# Designing an antibody Fv against holo-[acyl-carrier-protein] synthase

The target is holo-[acyl-carrier-protein] synthase from Anaeromyxobacter dehalogenans: MILGLGLDVVEVARIQRILAGPPARAERFLARVFAPAERAYCDARQDRATRYAARFAAKEAAVKALGTPEGVRWLDLVVERGTGAPSLALDGVAADAARRMGVARVHLTLTHDGGVAVAAVILEGAGP

The starting Fv, numbered sequentially along each chain, is: VH: QVQLQESGPGLVKPSETLSLTCTVSGFDISRSELHWVRQAPGKGLEWLGVIFSGGDTDYNTPFTSRLTISVDTSKNQFSLKLSSVTAADTAVYYCAREFIGYLLHWGQGTLVTVSS VL: EIVLTQSPDFQSVTPKEKVTITCRASQSVGSYLHWYQQKPDQSPKLLIKHANSLQSGIPSRFSGSGSGTDFTLTINSLEAEDAATYYCQQLDGDPLTFGQGTKLEIK

The two are predicted to dock like this:
């Protein structure tokens, strides 16, 4: 049973603008929003701003799917690399909200094209 | 329940350092992004800076040379120091806790007057 | 720095009427625009987060809309307790900034 759905679009230029700003402030933005593993993945790519935009879109989509739970943090939502498809790990307030909803699985898909990144999140319950 | 409370001297002399403490409860200060915001009498809200989980800080540009924000996790406190104050620094000072770009939990505010 | 410009600065309003306050950002902030209410001698209180998400415990007469650079806070059927100053805020880019505020008074 689908318990929640979230979709988000992030302009890559918005992320590029942040990354091109003062280095100390760019660093603080990245540390505020992305886990160390996410940063390691994105920074290893030539198109790192696009990869950050996709992950930011994933976190935004997840927050929407959870109903914007009070006190949720960016670091409560971590995009992980799997054997093929990306996945989303929940912690803290985000995990608590998912548990209260009865979420059994979190589905994530990402894409980017034409200067935008798009993410969709589906929260699935255990029922038939 | 979540609480933030500002404390410190209500009167500070010009050229001295304004020093405030925010005492927190009901959440883990070491995993929080914590802000100082002020409001001069009859004026709007002015962001001063933030301290991130991990201890890094970011200060609003006009304050970079005068402002220090620090945290003491063992006391559940974070602090503001603003050096070389003038009458323009007279304001109500708020501490606040950030959640994904917005400030949900605020202290009650404390008025600091800069006067001889 | 992203400048937020609110309109109007001040409005005298009648209970039960619809009130609209605008916030314009000097560059796109996506949906990362938030609204606060501040009553005299009180701390700001979050009303709306992420442009259109109503904060827990806030009456449904409050709503938000917009994206990019143009945002609106709407109060449907104003109540006397809604007399306050309203601020928009962003942290899509550093530094965090507030709009200059909009004061609503009851006629």
């Amino acid at each position: 049973m689908i318990l929640g759905l979230g979709l988000d679009v992030v302009e890559v230029a918005r992320i590029q603008r942040i990354l091109a700003g003062p280095p100390a402030r760019a660093e603080r933005f990245l540390a505020r929003v992305f886990a160390p593993a996410e940063r390691a993945y994105c920074d290893a790519r030539q198109d790192r701003a696009t990869r950050y935009a996709a992950r930011f879109a994933a976190k935004e989509a997840a927050v929407k799917a959870l109903g914007t739970p009070e006190g949720v943090r960016w670091l409560d939502l971590v995009v992980e690399r799997g054997t093929g498809a990306p996945s989303l790990a929940l912690d803290g307030v985000a995990a608590d909200a998912a548990r209260r909803m009865g979420v059994a699985r979190v589905h994530l898909t990402l894409t980017h094209d034409g200067g935008v990144a798009v993410a969709a999140v589906i929260l699935e319950g255990a029922g038939p | 329940q979540v609480q933030l409370q500002e404390s410190g001297p209500g009167l500070v002399k010009p050229s001295e350092t304004l020093s405030l403490t925010c005492t927190v409860s009901g959440f883990d200060i070491s995993r929080s992004e914590l802000h100082w915001v002020r409001q001069a009498p009859g004026k709007g809200l002015e962001w001063l800076g933030v301290i991130f989980s991990g201890g890094d800080t970011d200060y609003n540009t006009p304050f970079t040379s005068r402002l220090t924000i620090s945290v003491d996790t063992s006391k559940n406190q974070f602090s503001l120091k603003l050096s070389s104050v003038t009458a323009a620094d007279t304001a109500v000072y708020y501490c606040a806790r950030e959640f994904i770009g917005y400030l949900l939990h605020w202290g009650q505010g404390t008025l600091v007057t800069v006067s001889s | 720095e992203i400048v937020l410009t609110q309109s109007p600065d001040f409005q005298s309003v009648t209970p039960k009427e619809k009130v609209t306050i605008t916030c314009r950002a000097s560059q796109s902030v996506g949906s990362y625009l938030h609204w606060y209410q501040q009553k005299p001698d009180q701390s700001p209180k979050l009303l709306i987060k992420h442009a259109n998400s109503l904060q827990s415990g806030i009456p449904s007469r409050f709503s938000g809309s917009g994206s990019g650079t143009d945002f609106t806070l709407t109060i449907n059927s104003l109540e006397a307790e809604d007399a306050a100053t309203y601020y928009c805020q962003q942290l899509d880019g550093d530094p965090l900034t507030f709009g200059q505020g909009t004061k609503l008074e009851i006629k």

All structures and binding outcomes here are a model's predictions, not measurements.

## The CDR loops and the target's arginines

What happens when heavy-chain R97→W puts a large aromatic at the base of CDR-H3? The design scores far below the baseline, the best design so far, which for now is the starting Fv. Heavy-chain R97 has no stable contact with the target, and the model cannot place the edited Fv with confidence, so contacts do not explain the drop.

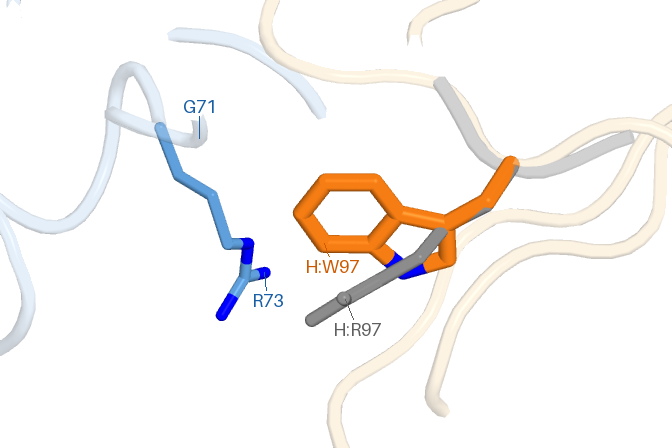
Heavy-chain R97→W is overlaid on the baseline pose near target G71 and R73, with the old side chain gray, the new one orange and target residues blue. These views use one predicted model apiece and draw its polar contacts as dashes; the text goes by what most predictions agree on, which may be fewer bonds.

How does the Fv fare with heavy-chain R31→W in CDR-H1, heavy-chain I100→Y in CDR-H3 and light-chain K49→H in the framework? The predicted effect is strongly negative. In the baseline, heavy-chain R31 forms a salt bridge with target D91 and a backbone hydrogen bond with target R73, despite their like charges. Heavy-chain I100 rests against target V63, V72, R73 and W74, and light-chain K49 against target T68. No reliable pose emerges for the variant. The aromatics may crowd these sites, but no single edit can be blamed.

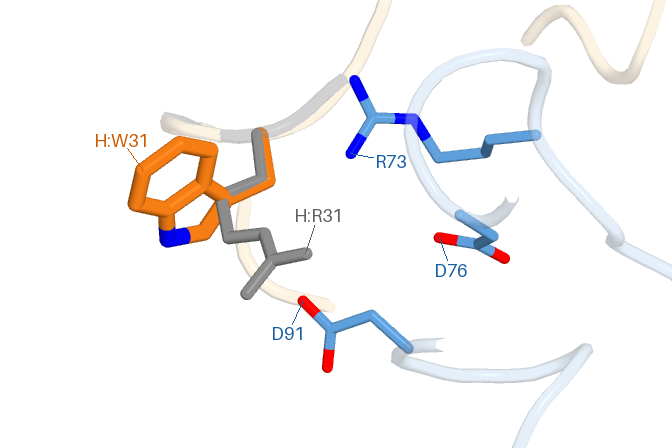
Heavy-chain R31→W is overlaid on the baseline pose beside target R73, D76 and D91.

What does light-chain D92→Y do in CDR-L3? It is expected to hurt badly. The aspartate lies against target R14 and forms a salt bridge with it. Tyrosine is bulkier and neutral, which may be why the model no longer settles on a complex.

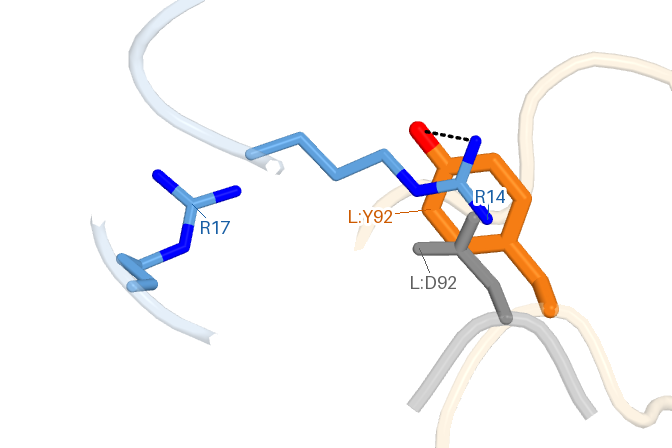
Light-chain D92→Y appears with target R14 and R17.

What if heavy-chain F52→R in CDR-H2 comes with heavy-chain E98→T in CDR-H3 and light-chain L91→F in CDR-L3? By the model, this design is much less likely to bind. All three original residues meet target R32: heavy-chain E98 pairs with its charge, while light-chain L91 and heavy-chain F52 lie against it, the latter also covering target R28. The new pose is uncertain. Removing an acid and adding a positive charge beside these arginines seems unfavorable, though the edits are not tested separately.

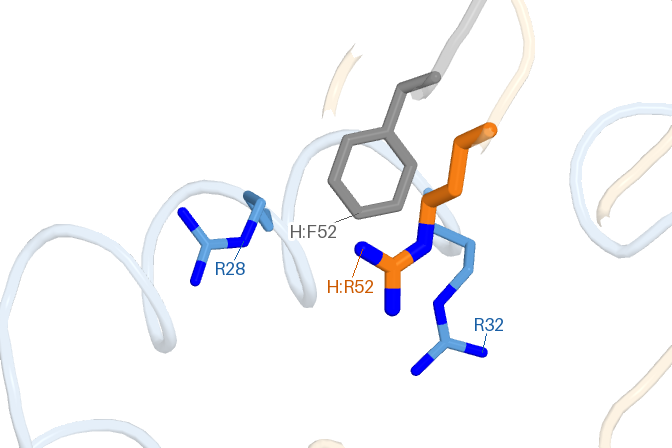
Heavy-chain F52→R is drawn beside target R28 and R32.

## CDR-H3 and the target loop from T68 to R73

What comes of combining heavy-chain R97→W and F99→M, both in CDR-H3, with light-chain K49→Q? The set is predicted to be advantageous, and all three edits enter the baseline. Heavy-chain W97 now grazes target G71. Where heavy-chain F99 lay on target G71 and R73, methionine lies on E70 and G71, and light-chain Q49 keeps only a faint contact with target T68.

Elsewhere, heavy-chain H105 gains a hydrogen bond to target E70, and light-chain D92 a salt bridge to target R17. Heavy-chain R31 loses its bridge to target D91, and light-chain L91 leaves target R32. Since the tryptophan alone is predicted to be damaging, its effect evidently depends on the accompanying edits.

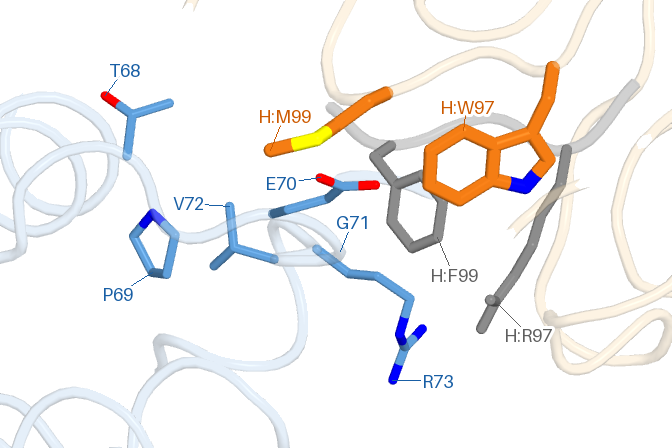
Heavy-chain F99→M and R97→W are shown along target residues T68 to R73.

What if heavy-chain M99→F restores the phenylalanine while the other two edits stay? The design scores far below the new baseline. Methionine's fit against target E70 and G71 gives way to an uncertain pose. This reversal isolates heavy-chain M99 as important in this background. Both designs that pair heavy-chain W97 with F99 fare poorly, suggesting that a flexible side chain fits near the tryptophan where a rigid ring does not.

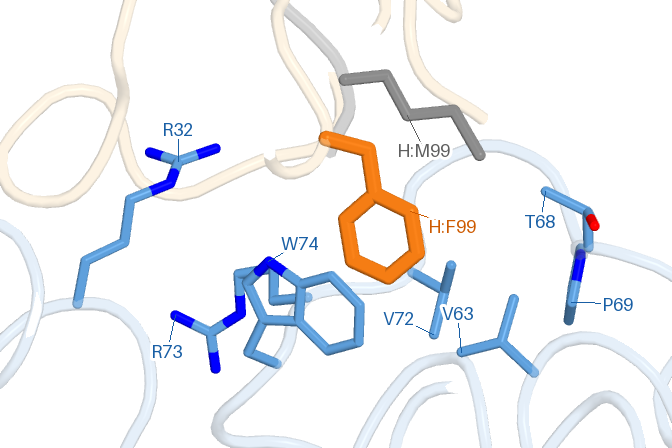
Heavy-chain M99→F is shown among target R32, V63, T68, P69, V72, R73 and W74.

## The basic helices and the patch around target W74

How does heavy-chain E33→Q, swapping an acid for an amide in CDR-H1, affect the design? It is predicted to be very damaging. The glutamate only brushes target R32 in the baseline, although it bridges to target R73 in the starting Fv. So light a contact hardly explains why the variant lacks a dependable pose. Its charge may matter at longer range among so many arginines.

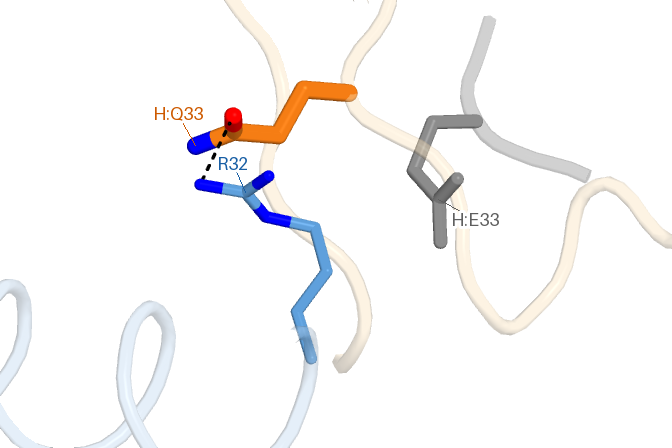
Heavy-chain E33→Q appears next to target R32.

How does light-chain D92→Y behave on the present baseline? Its predicted effect is again strongly negative. Here the aspartate forms salt bridges with both target R14 and R17. Tyrosine can form neither, a plausible reason that the model cannot dock this design reliably.

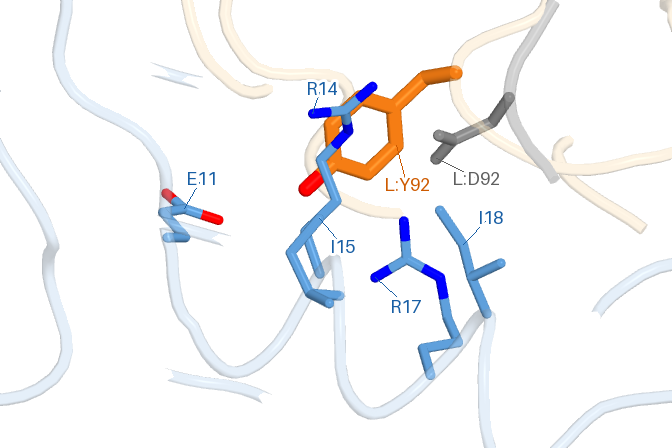
Light-chain D92→Y is overlaid on the baseline pose near target E11, R14, I15, R17 and I18.

What follows when heavy-chain I100→W enlarges a side chain in CDR-H3? The model finds the design far less likely to bind. Isoleucine nestles against target V72, R73 and W74, whereas tryptophan yields no trustworthy arrangement. Both are hydrophobic, so size or shape is the likelier problem.

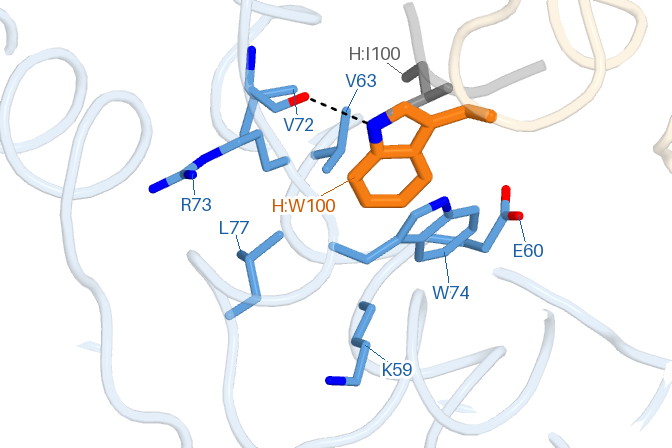
Heavy-chain I100→W is drawn with target K59, E60, V63, V72, R73, W74 and L77.

What is the effect of heavy-chain D58→N in CDR-H2? The edit is expected to hurt greatly. The aspartate sits against target R25 and R28, forming salt bridges with both. Asparagine keeps nearly the same shape, yet the pose becomes uncertain, which points to the missing charge.

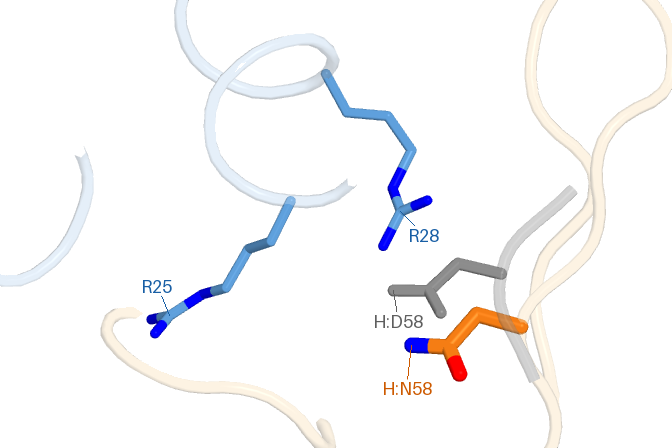
Heavy-chain D58→N is shown with target R25 and R28.

And what of a broad ring there, with heavy-chain D58→W? This design also scores far below the baseline. Tryptophan can stack against arginine, but no convincing complex is predicted, so any stacking seems a poor substitute for the salt bridges to target R25 and R28.

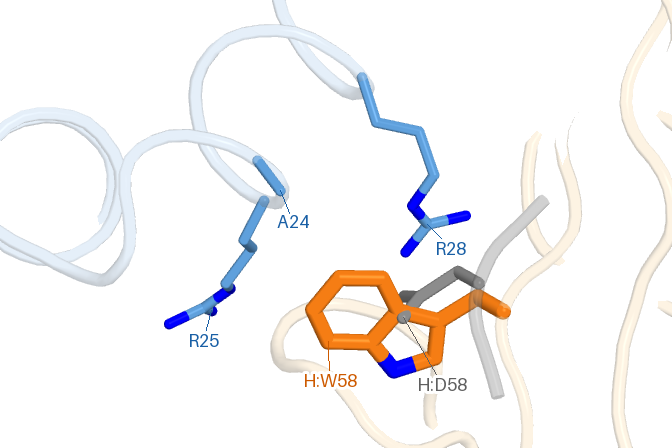
Heavy-chain D58→W appears beside target A24, R25 and R28.

What about heavy-chain D58→E, which keeps the charge and lengthens the side chain? It too is predicted to be highly damaging. Glutamate could in principle pair with the same arginines, but the model cannot position the Fv with confidence. Together, the three replacements suggest that this site needs both aspartate's charge and its short reach.

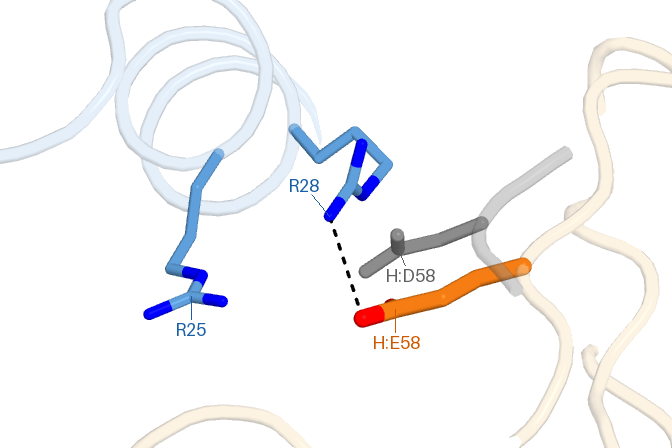
Heavy-chain D58→E is drawn near target R25 and R28.

How does the same lengthening play out in CDR-L3, with light-chain D92→E? The predicted effect is sharply negative. Glutamate keeps the salt bridge to target R14, lies against that residue and adds a backbone hydrogen bond to target R25, but loses the bridge to target R17.

The pose also shifts. Heavy-chain V2 reaches target E70 and heavy-chain E33 bridges to target R32, while heavy-chain F52 leaves that arginine and heavy-chain D58 loses its bridge to target R28. The extra methylene may unsettle the wider fit in ways the new contacts cannot repay.

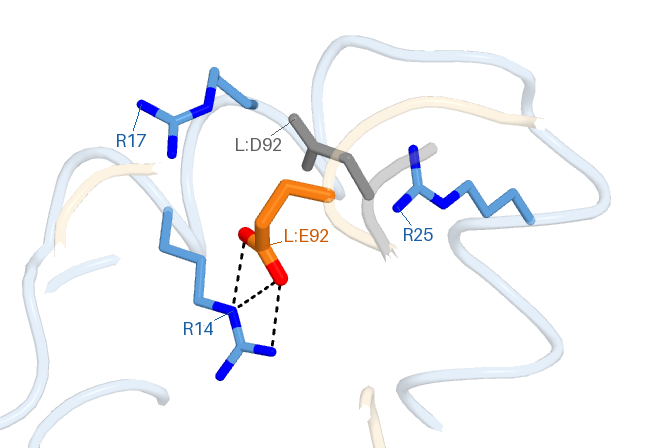
Light-chain D92→E is shown with target R14, R17 and R25, with the baseline binder overlaid on the new pose.

## CDR-H3 and the light-chain loops

What happens with heavy-chain I100→L and H105→N in CDR-H3, plus light-chain V29→Y in CDR-L1? The design scores below the baseline. Leucine keeps isoleucine's contacts with target V72, R73 and W74 and adds V63. Tyrosine skims target R14, as valine does, and also R17. Asparagine, however, makes no lasting contact where histidine hydrogen-bonds to target E70. That loss is a plausible cause, though no design isolates it.

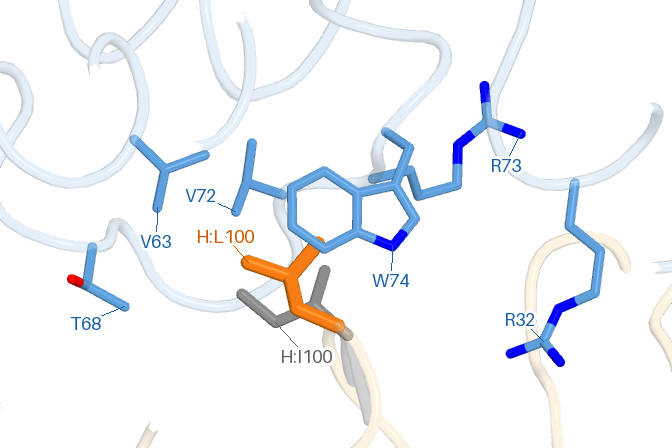
Heavy-chain I100→L is drawn among target R32, V63, T68, V72, R73 and W74.

What does heavy-chain Y102→K, trading a ring for a positive charge, do in CDR-H3? It is expected to help, and it joins the baseline. Both side chains only graze target T68, so direct contact does not explain the gain. Lysine may instead let its neighbors settle closer: heavy-chain I100 now meets target V63, heavy-chain H105 presses against target E70, and light-chain H50 reaches target K64.

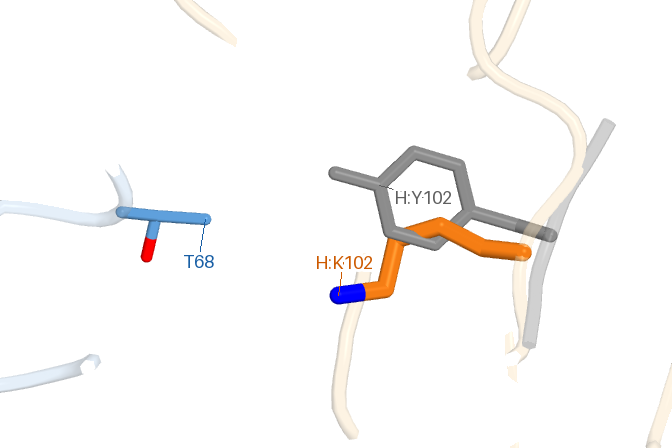
Heavy-chain Y102→K appears near target T68.

What if light-chain P95→G removes the proline ring from CDR-L3? By the model, the design is more likely to bind, and the edit is kept. Proline rests on target R25, which glycine scarcely reaches. However, light-chain D94 gains a backbone hydrogen bond to that arginine and heavy-chain D58 gains close contact with it, while light-chain D92 loses its bridge to target R14. A more flexible backbone may let the loop adjust around target R25.

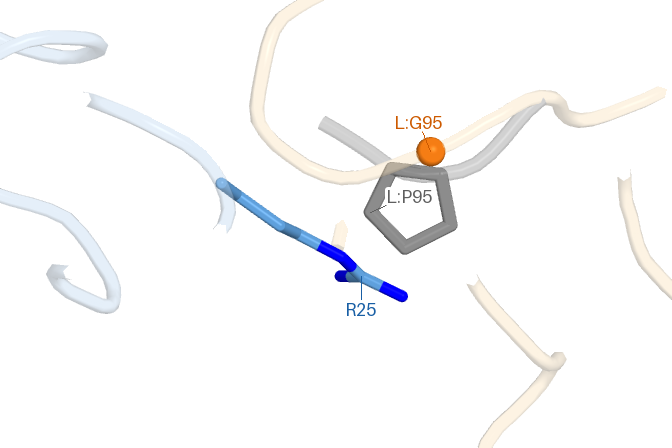
Light-chain P95→G is shown beside target R25.

## The whole interface

The best design carries heavy-chain R97→W, F99→M and Y102→K with light-chain K49→Q and P95→G. It scores far above the starting Fv, and its interface is predicted with confidence.

Its sequence is: VH: QVQLQESGPGLVKPSETLSLTCTVSGFDISRSELHWVRQAPGKGLEWLGVIFSGGDTDYNTPFTSRLTISVDTSKNQFSLKLSSVTAADTAVYYCAWEMIGKLLHWGQGTLVTVSS VL: EIVLTQSPDFQSVTPKEKVTITCRASQSVGSYLHWYQQKPDQSPKLLIQHANSLQSGIPSRFSGSGSGTDFTLTINSLEAEDAATYYCQQLDGDGLTFGQGTKLEIK

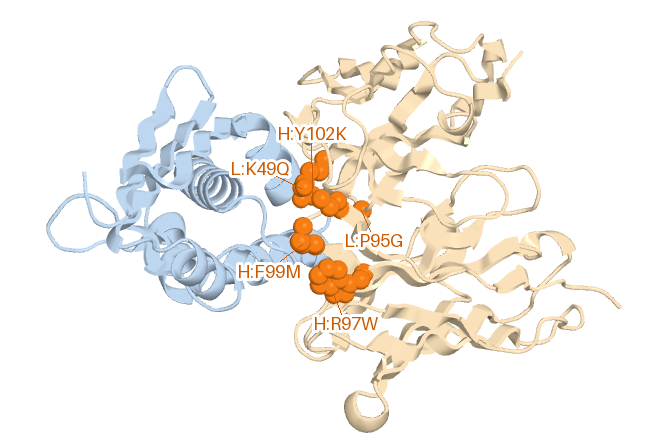
The whole complex shows the target in pale blue and the binder in pale orange, with side chains that differ from the start as orange spheres.

The predictions favor acids facing the target's helical arginines: light-chain D92 at target R17, heavy-chain D58 at target R25, and heavy-chain E33 near target R32. Heavy-chain D56 and E98 add salt bridges to target R28 and R32, respectively, and heavy-chain F52 lays a ring against both, though none of these three is tested alone. The unedited light-chain Q27, S28 and Y32 supply hydrogen bonds, with the tyrosine also covering target R14, F56 and E60.

Along target E70 to W74, the model favors a flexible methionine at heavy-chain 99 when W97 is present, a medium-sized aliphatic residue at heavy-chain 100, and probably a hydrogen-bonding histidine at heavy-chain 105. Heavy-chain K102 and light-chain G95 seem to help through their neighbors.

The predictions argue against neutralizing heavy-chain E33, putting a large aromatic at heavy-chain 100, or pairing heavy-chain W97 with F99. They also disfavor every replacement tried for heavy-chain D58 and light-chain D92, even glutamate.